# Side-chain preferences of a minibinder against an archaeal nucleotidyltransferase domain protein

A tyrosine on a helix of the target offers a binder both an aromatic ring to lean against and a hydroxyl for hydrogen bonding. Around it lie loops and strands rich in aliphatic side chains. The target is a nucleotidyltransferase domain-containing protein from a Candidatus Bathyarchaeota archaeon, and its partner is a helical minibinder of 69 residues. All structures and effects described here are computational predictions rather than measurements.

Target sequence: MELREKLGLESVIIFGSYAKGNYTTASDIDLLIVFNDEKSSEDEVYKGLMKDIQLPRVELHLIPKKDLKAYKESRWIKVVEKEGIKIL

Starting binder: PSEEFERALRVAANNPRVAAVMLRLYLAIGDEEAREAVIEAIVEKIERDGPEKHRELVRVFEEALEQLQ

Folding the sequences together gives this model.
Amino acid sequence: MELREKLGLESVIIFGSYAKGNYTTASDIDLLIVFNDEKSSEDEVYKGLMKDIQLPRVELHLIPKKDLKAYKESRWIKVVEKEGIKIL
Amino acid sequence: PSEEFERALRVAANNPRVAAVMLRLYLAIGDEEAREAVIEAIVEKIERDGPEKHRELVRVFEEALEQLQ
Repeated sequence: MELREKLGLESVIIFGSYAKGNYTTASDIDLLIVFNDEKSSEDEVYKGLMKDIQLPRVELHLIPKKDLKAYKESRWIKVVEKEGIKIL
Repeated sequence: PSEEFERALRVAANNPRVAAVMLRLYLAIGDEEAREAVIEAIVEKIERDGPEKHRELVRVFEEALEQLQ
């Protein structure tokens, strides 16, 4: 089973210091993950990414698809979408 | 490949931790084309600058090869 479908991953965006280029070697990579809450849960996505895949040195920001409309009016999300680096 | 993905590849070539995250993600979701693009970008960077200047990126490359075994 493909993990993208199992976890319901819709998008993955790098943001924060790594997107802006002002990171330090101690900084974790900020990842925004939008997932389909009809296919998985926040806990399943977290475990899949951090325990099964073992993404190294990341800070996960998990947003279920159902909540995305409310977040889109946030200035924070607009900055992430504009300045972030979409990898999925 | 899109301009957005090309931007991601340039970031990966300049940041071994980003490269490592991208490689693990693409392997896990079965996106071989994207994974190979990351590998190519980091190899080109290593060859252009010399492996001694990019020891962490070389380690990321070696780990990517081992993950296929």

The binder's first helix initially lies beside target residues Glu83 to Lys86, and the following loop meets the target's Tyr18 and Tyr23. Its second helix stretches from that tyrosine region across the target's Val12 and Ile87 to Leu88. Each mutant is built on the running best, at first the starting binder, and only improvements are carried forward.

## 1. I29V

The predicted verdict on I29V is an equivalent binder. At the end of helix 2, valine rests against the target's Arg4 and Leu88 just as isoleucine does, suggesting that the extra methyl group is dispensable.

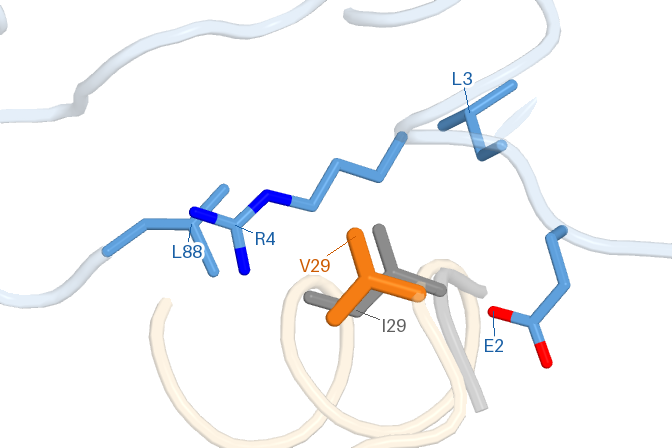
The I29V swap, with the old side chain in gray, the new one in orange, and target residues including Arg4 and Leu88 in blue. Throughout, dashed lines are the polar contacts of just the one model drawn; the text goes by what most predictions agree on, which may be fewer bonds.

## 2. E4M, V18F and V21M

In short, E4M, V18F and V21M together likely worsen binding. In helix 1, Met4 leaves target Lys86 for Ala19, Glu83 and Ile85. In helix 2, Phe18 keeps target Tyr18 and adds target Ile29, while Met21 exchanges the target's Pro56 and Val58 for its Ile14 and Ile29. The binder shifts, and its Arg7 loses hydrogen bonds to the target backbone. Added bulk may displace helix 2, although no swap can be blamed alone.

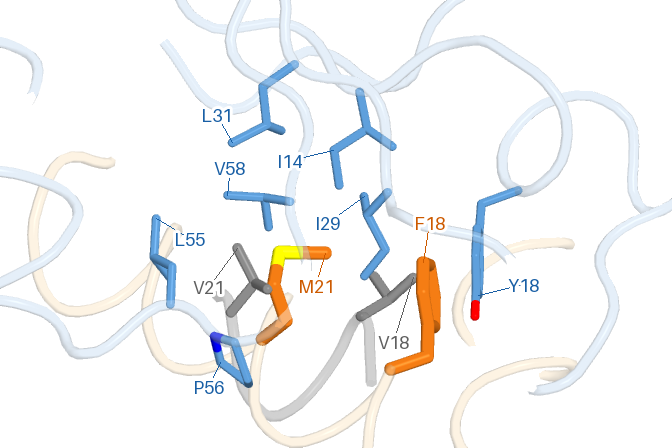
V21M and V18F among target residues Ile14, Tyr18, Ile29, Pro56 and Val58.

## 3. R17W

Relative to the running best, R17W leaves the predicted association unaltered. Arg17, early in helix 2, hydrogen bonds to target Tyr18 and the Thr25 backbone but sits near the target's like-charged Arg57. Tryptophan gives up those bonds and lies against target Pro56 and Arg57. New packing and relief from repulsion may offset the loss.

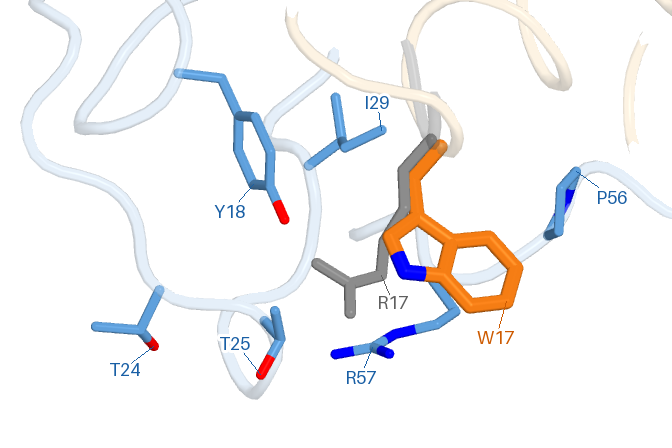
R17W beside target Tyr18, Thr25, Pro56 and Arg57.

## 4. E4Q, R7N and N14S

The mutant carrying E4Q, R7N and N14S in helix 1 is computed to be an equivalent binder. Gln4 retains target Lys86, and Ser14, like the asparagine before it, only grazes target Tyr23. Asn7 brushes target Ile85 and lacks arginine's bonds to the target backbone at Glu83 and Gly84, which seem expendable in this setting.

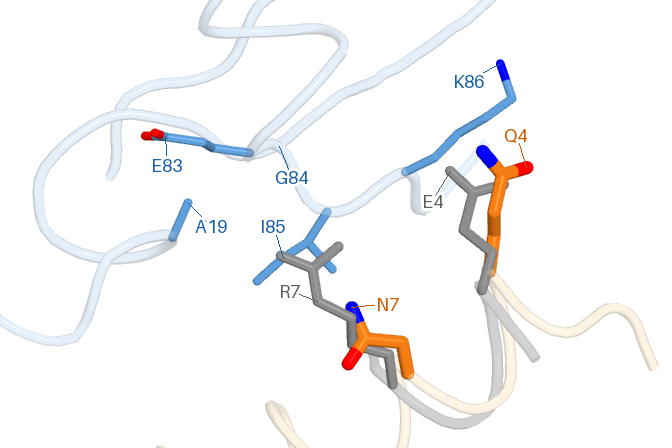
R7N and E4Q alongside target Glu83, Gly84, Ile85 and Lys86.

## 5. A8S

For A8S, the likely result is no change in binding. Either side chain at this helix 1 position only skims the target's Ile85, Lys86 and Ile87, so the added hydroxyl probably has little to gain or disturb.

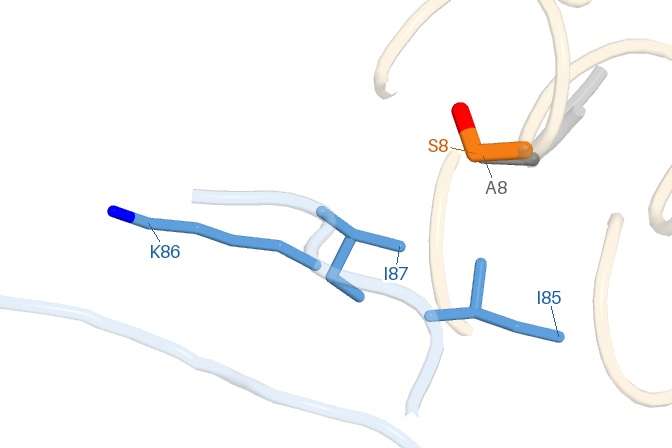
A8S facing target Ile85, Lys86 and Ile87.

## 6. R7K

Compared with the running best, R7K makes no appreciable difference to the modelled association. Lysine keeps the positive charge but replaces hydrogen bonds to the target's Glu83 and Gly84 backbone with packing against its Ile85. That nonpolar contact may provide some compensation.

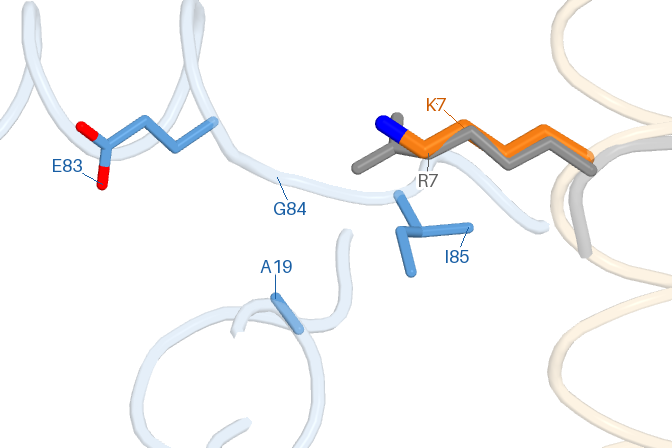
R7K near target Glu83, Gly84 and Ile85.

## 7. N15Y, L25F and A34K

Combining N15Y, L25F and A34K yields a predicted verdict of equivalence. In the binder's loop, Tyr15 still touches target Tyr23 but loses the hydrogen bond to it and the contact with target Tyr18. Phe25 in helix 2 keeps target Val12 and Ile87 and adds Leu88, while position 34 in helix 3 remains without a steady partner. Gains and losses could be cancelling.

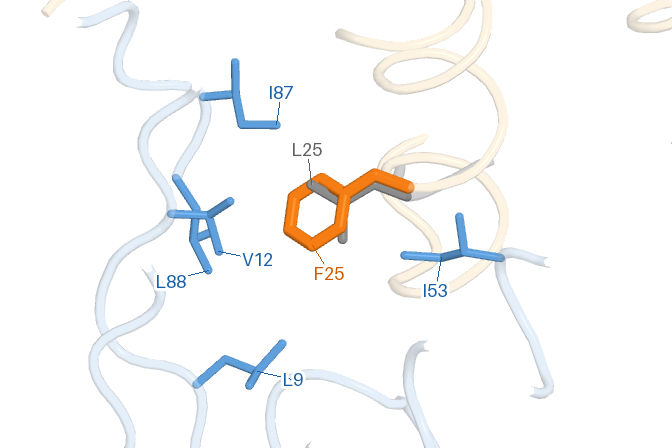
L25F among target Val12, Ile87 and Leu88.

## 8. V11I

Put briefly, V11I is expected to leave binding as it is. Both branched side chains reach from helix 1 to target Ile85, and the larger finds no additional partner.

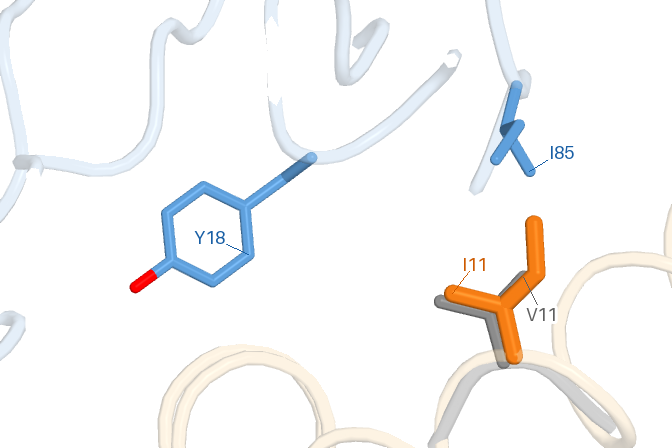
V11I with target Tyr18 and Ile85.

## 9. V18D

Against the running best, V18D greatly weakens the predicted association. The binder's Val18 sits against target Tyr18, whereas the aspartate mutant cannot be placed reliably on the target, leaving its contacts unknown. A plausible cause is the cost of stripping water from a carboxylate in a largely nonpolar spot.

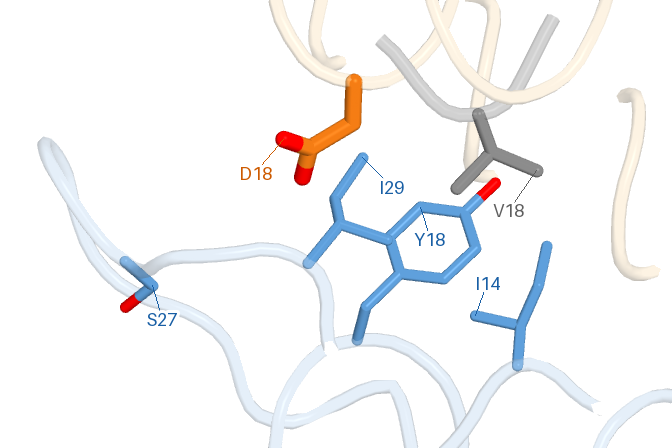
V18D with target Ile14, Tyr18 and Ile29.

## 10. N15D

The verdict on N15D is an improved binder in prediction, and it becomes the running best. Asn15 in the binder's loop touches target Tyr18 and Tyr23 and hydrogen bonds to the latter. Aspartate keeps only the Tyr18 contact, so these contacts do not explain the gain.

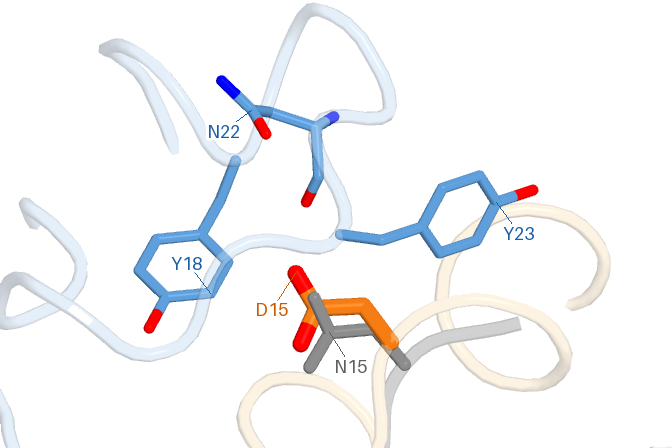
N15D beside target Tyr18, Asn22 and Tyr23.

## 11. V18L

The short account of V18L is likely worse binding. Leucine preserves valine's contacts in the running best, with target Ile14 and Tyr18, and even adds a hydrogen bond from its backbone to that tyrosine. No lost contact accounts for the decline, but a preference for a small nonpolar residue would also fit the phenylalanine and aspartate mutants.

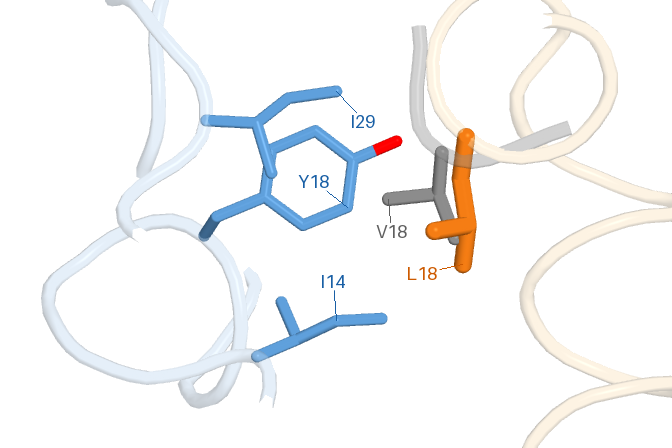
V18L against target Ile14, Tyr18 and Ile29.

## 12. E4Y, V11M and A28K

Relative to the running best, E4Y, V11M and A28K sharply weaken the computed association. Tyr4 only brushes target Lys86, against which glutamate rests. Met11 keeps target Ile85 and extends to Tyr18, and Lys28 in helix 2 retains alanine's contact with target Ile53. All three swaps add bulk, so crowding is possible, but their effects cannot be separated.

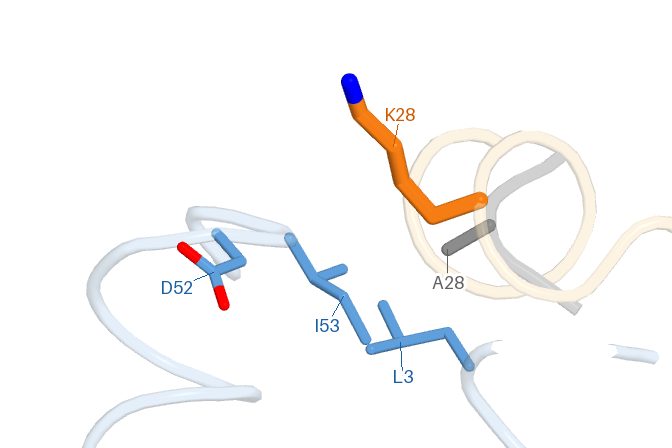
A28K near target Leu3, Asp52 and Ile53.

## 13. R17F

The R17F mutant is predicted to be a severely impaired binder. In the running best, Arg17 hydrogen bonds to target Tyr18 and to the target backbone at Thr24, Thr25 and Ser27. Phenylalanine offers only packing, against the target's Tyr18, Ile29, Leu55 and Arg57. Since tryptophan is tolerated in the starting binder, either arginine's more extensive bonding is now harder to replace or the two rings compensate unequally.

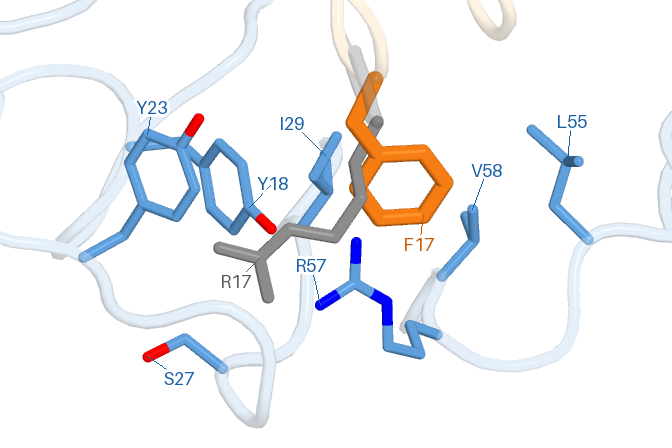
R17F among target Tyr18, Ser27, Ile29, Leu55 and Arg57.

## 14. D15A, I29V and A34R

In brief, D15A, I29V and A34R likely improve binding, and all three enter the running best. Ala15 touches target Tyr23 as well as Tyr18, while Val29 preserves the contacts with target Arg4 and Leu88. Position 34, previously unengaged, now brings a positive charge near target Arg4, hardly an obvious benefit. Elsewhere, the backbone of binder Asn14 gains a hydrogen bond to target Tyr23. With I29V neutral earlier, a better-seated loop is a reasonable guess, though D15A is never tested alone.

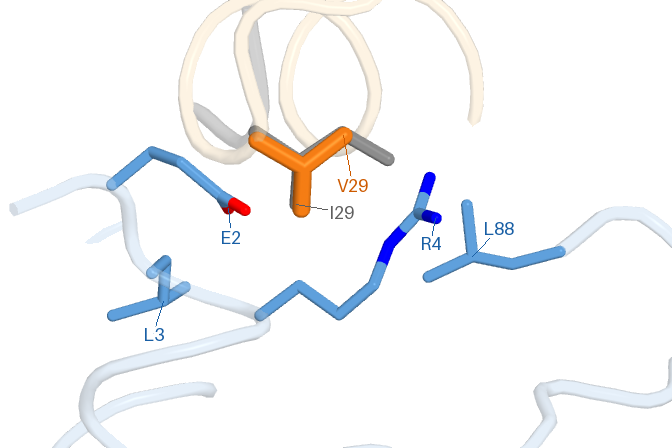
I29V beside target Glu2, Leu3, Arg4 and Leu88.

## 15. F5M, R24Q and G30D

Set against the running best, F5M, R24Q and G30D leave the modelled association about the same. In helix 2, Gln24 keeps arginine's bond to the target's Ile53 backbone and its contact with Leu55, but drops the bond to target Gln54. Position 5 in helix 1 still has no lasting target contact, and Asp30 in a loop merely grazes target Glu2. The retained interactions apparently suffice.

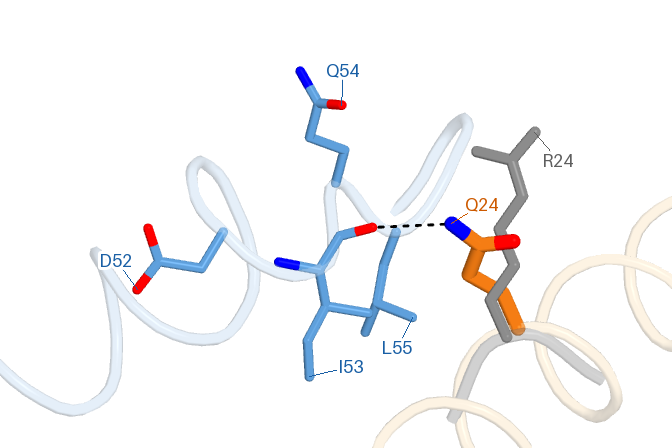
R24Q alongside target Ile53, Gln54 and Leu55.

## 16. R7F

For R7F, the predicted verdict is an impaired binder. Arg7 now hydrogen bonds to the target backbone at Ala19, Glu83 and Gly84 and leans on Ile85, whereas phenylalanine makes no persistent contact. Lysine and asparagine, tolerated earlier, at least touch target Ile85, so the penalty may reflect complete disengagement or a greater role for arginine in this background.

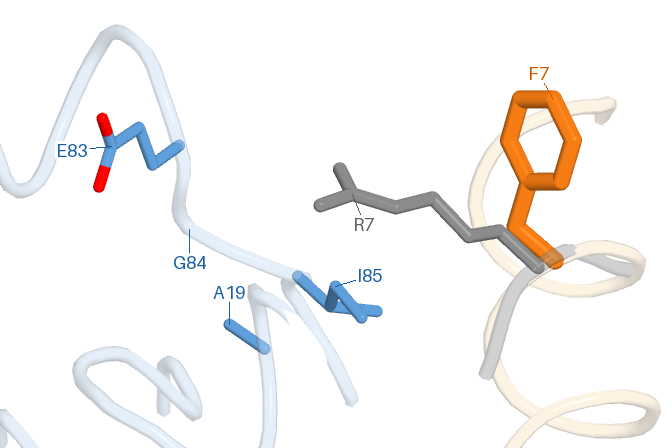
R7F with target Ala19, Glu83, Gly84 and Ile85.

## 17. E4Y, V11Y and R55E

The upshot of E4Y, V11Y and R55E is likely much worse binding. Tyr4 loses glutamate's bond to the target's Lys86 backbone and lies along Lys86, Ile87 and Leu88. Where valine makes only glancing contact, Tyr11 presses on target Tyr18 and Ile85 and bonds to the former's backbone. Position 55 in helix 4 stays unengaged. Binder Asn14 and Ala15 lose interactions with the target's tyrosines, hinting that the new rings unsettle the loop.

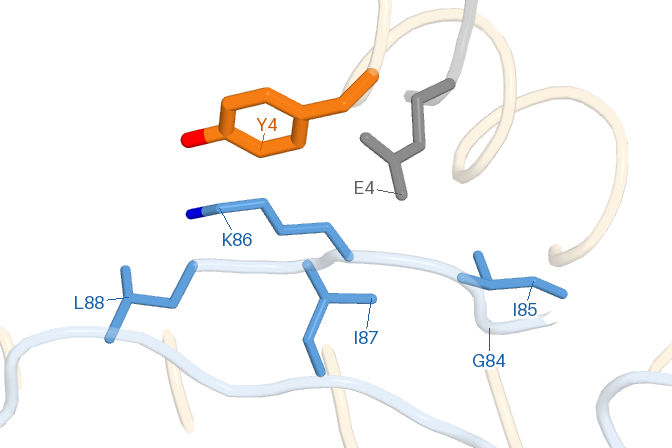
E4Y along target Ile85, Lys86, Ile87 and Leu88.

## 18. L25I

Compared with the running best, L25I weakens the predicted association. Leucine reaches the target's Val12, Ile87 and Leu88, while isoleucine meets target Leu55 instead. The two are isomers, so shape is the probable cause: branching next to the backbone seems to deny a reach that both leucine and phenylalanine achieve.

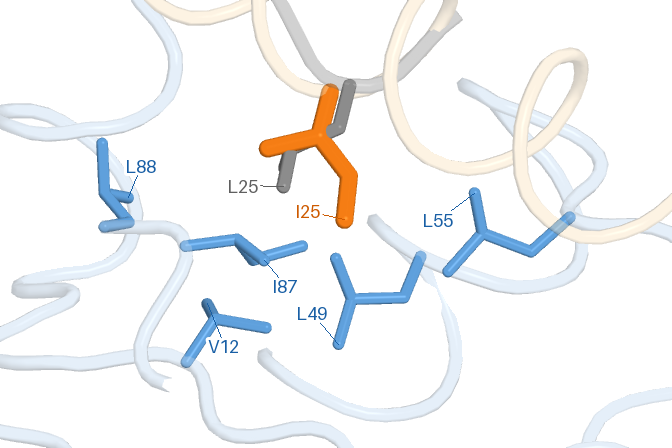
L25I among target Val12, Leu55, Ile87 and Leu88.

## 19. V29E

The V29E mutant emerges as an equivalent binder in prediction. Glutamate keeps target Arg4 and Leu88 and adds hydrogen bonds along the target backbone from Met1 to Arg4. Meanwhile, binder Leu25 loses target Val12 and Leu88, and binder Ala28 loses its backbone bond to target Leu3, which may cancel the gain.

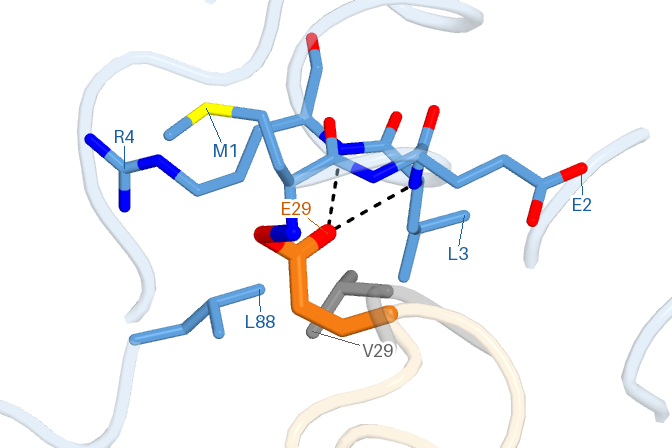
V29E beside target Met1, Glu2, Leu3, Arg4 and Leu88.

## The final design and what the target favors

The overall best is mutant 14, which differs from the start by N15A, I29V and A34R. It is predicted to bind far better than the starting design, and its interface is modelled with confidence.

Final binder: PSEEFERALRVAANAPRVAAVMLRLYLAVGDEERREAVIEAIVEKIERDGPEKHRELVRVFEEALEQLQ

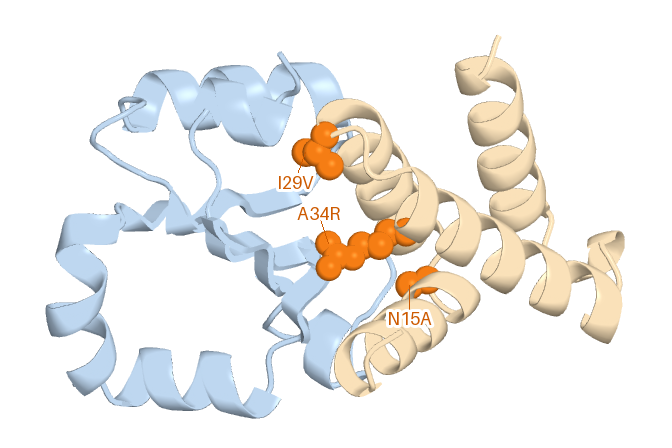
The whole final complex, with the target in pale blue, the binder in pale orange and the side chains that differ from the start as orange spheres.

The predictions favor a binder whose second helix carries closely fitted nonpolar side chains: a compact valine at position 18 against target Tyr18 and Ile29, and leucine at 25 reaching target Val12, Ile87 and Leu88. Binder Met22 and Tyr26 also cover target Ile87, although neither is varied. Arginines at binder positions 7 and 17 supply hydrogen bonds to the target backbone, and alanine suits loop position 15 beside the target's tyrosines. Binder positions 8, 24 and 29 appear more forgiving.

The predictions disfavor negative charge or extra bulk at binder position 18, isoleucine at 25, and phenylalanine at 7 or 17. Tyrosine at 4 together with a large residue at 11 is also best avoided, as both mutants with that pairing are predicted to bind far worse. On this surface, preserving the fit appears to matter more than adding contacts.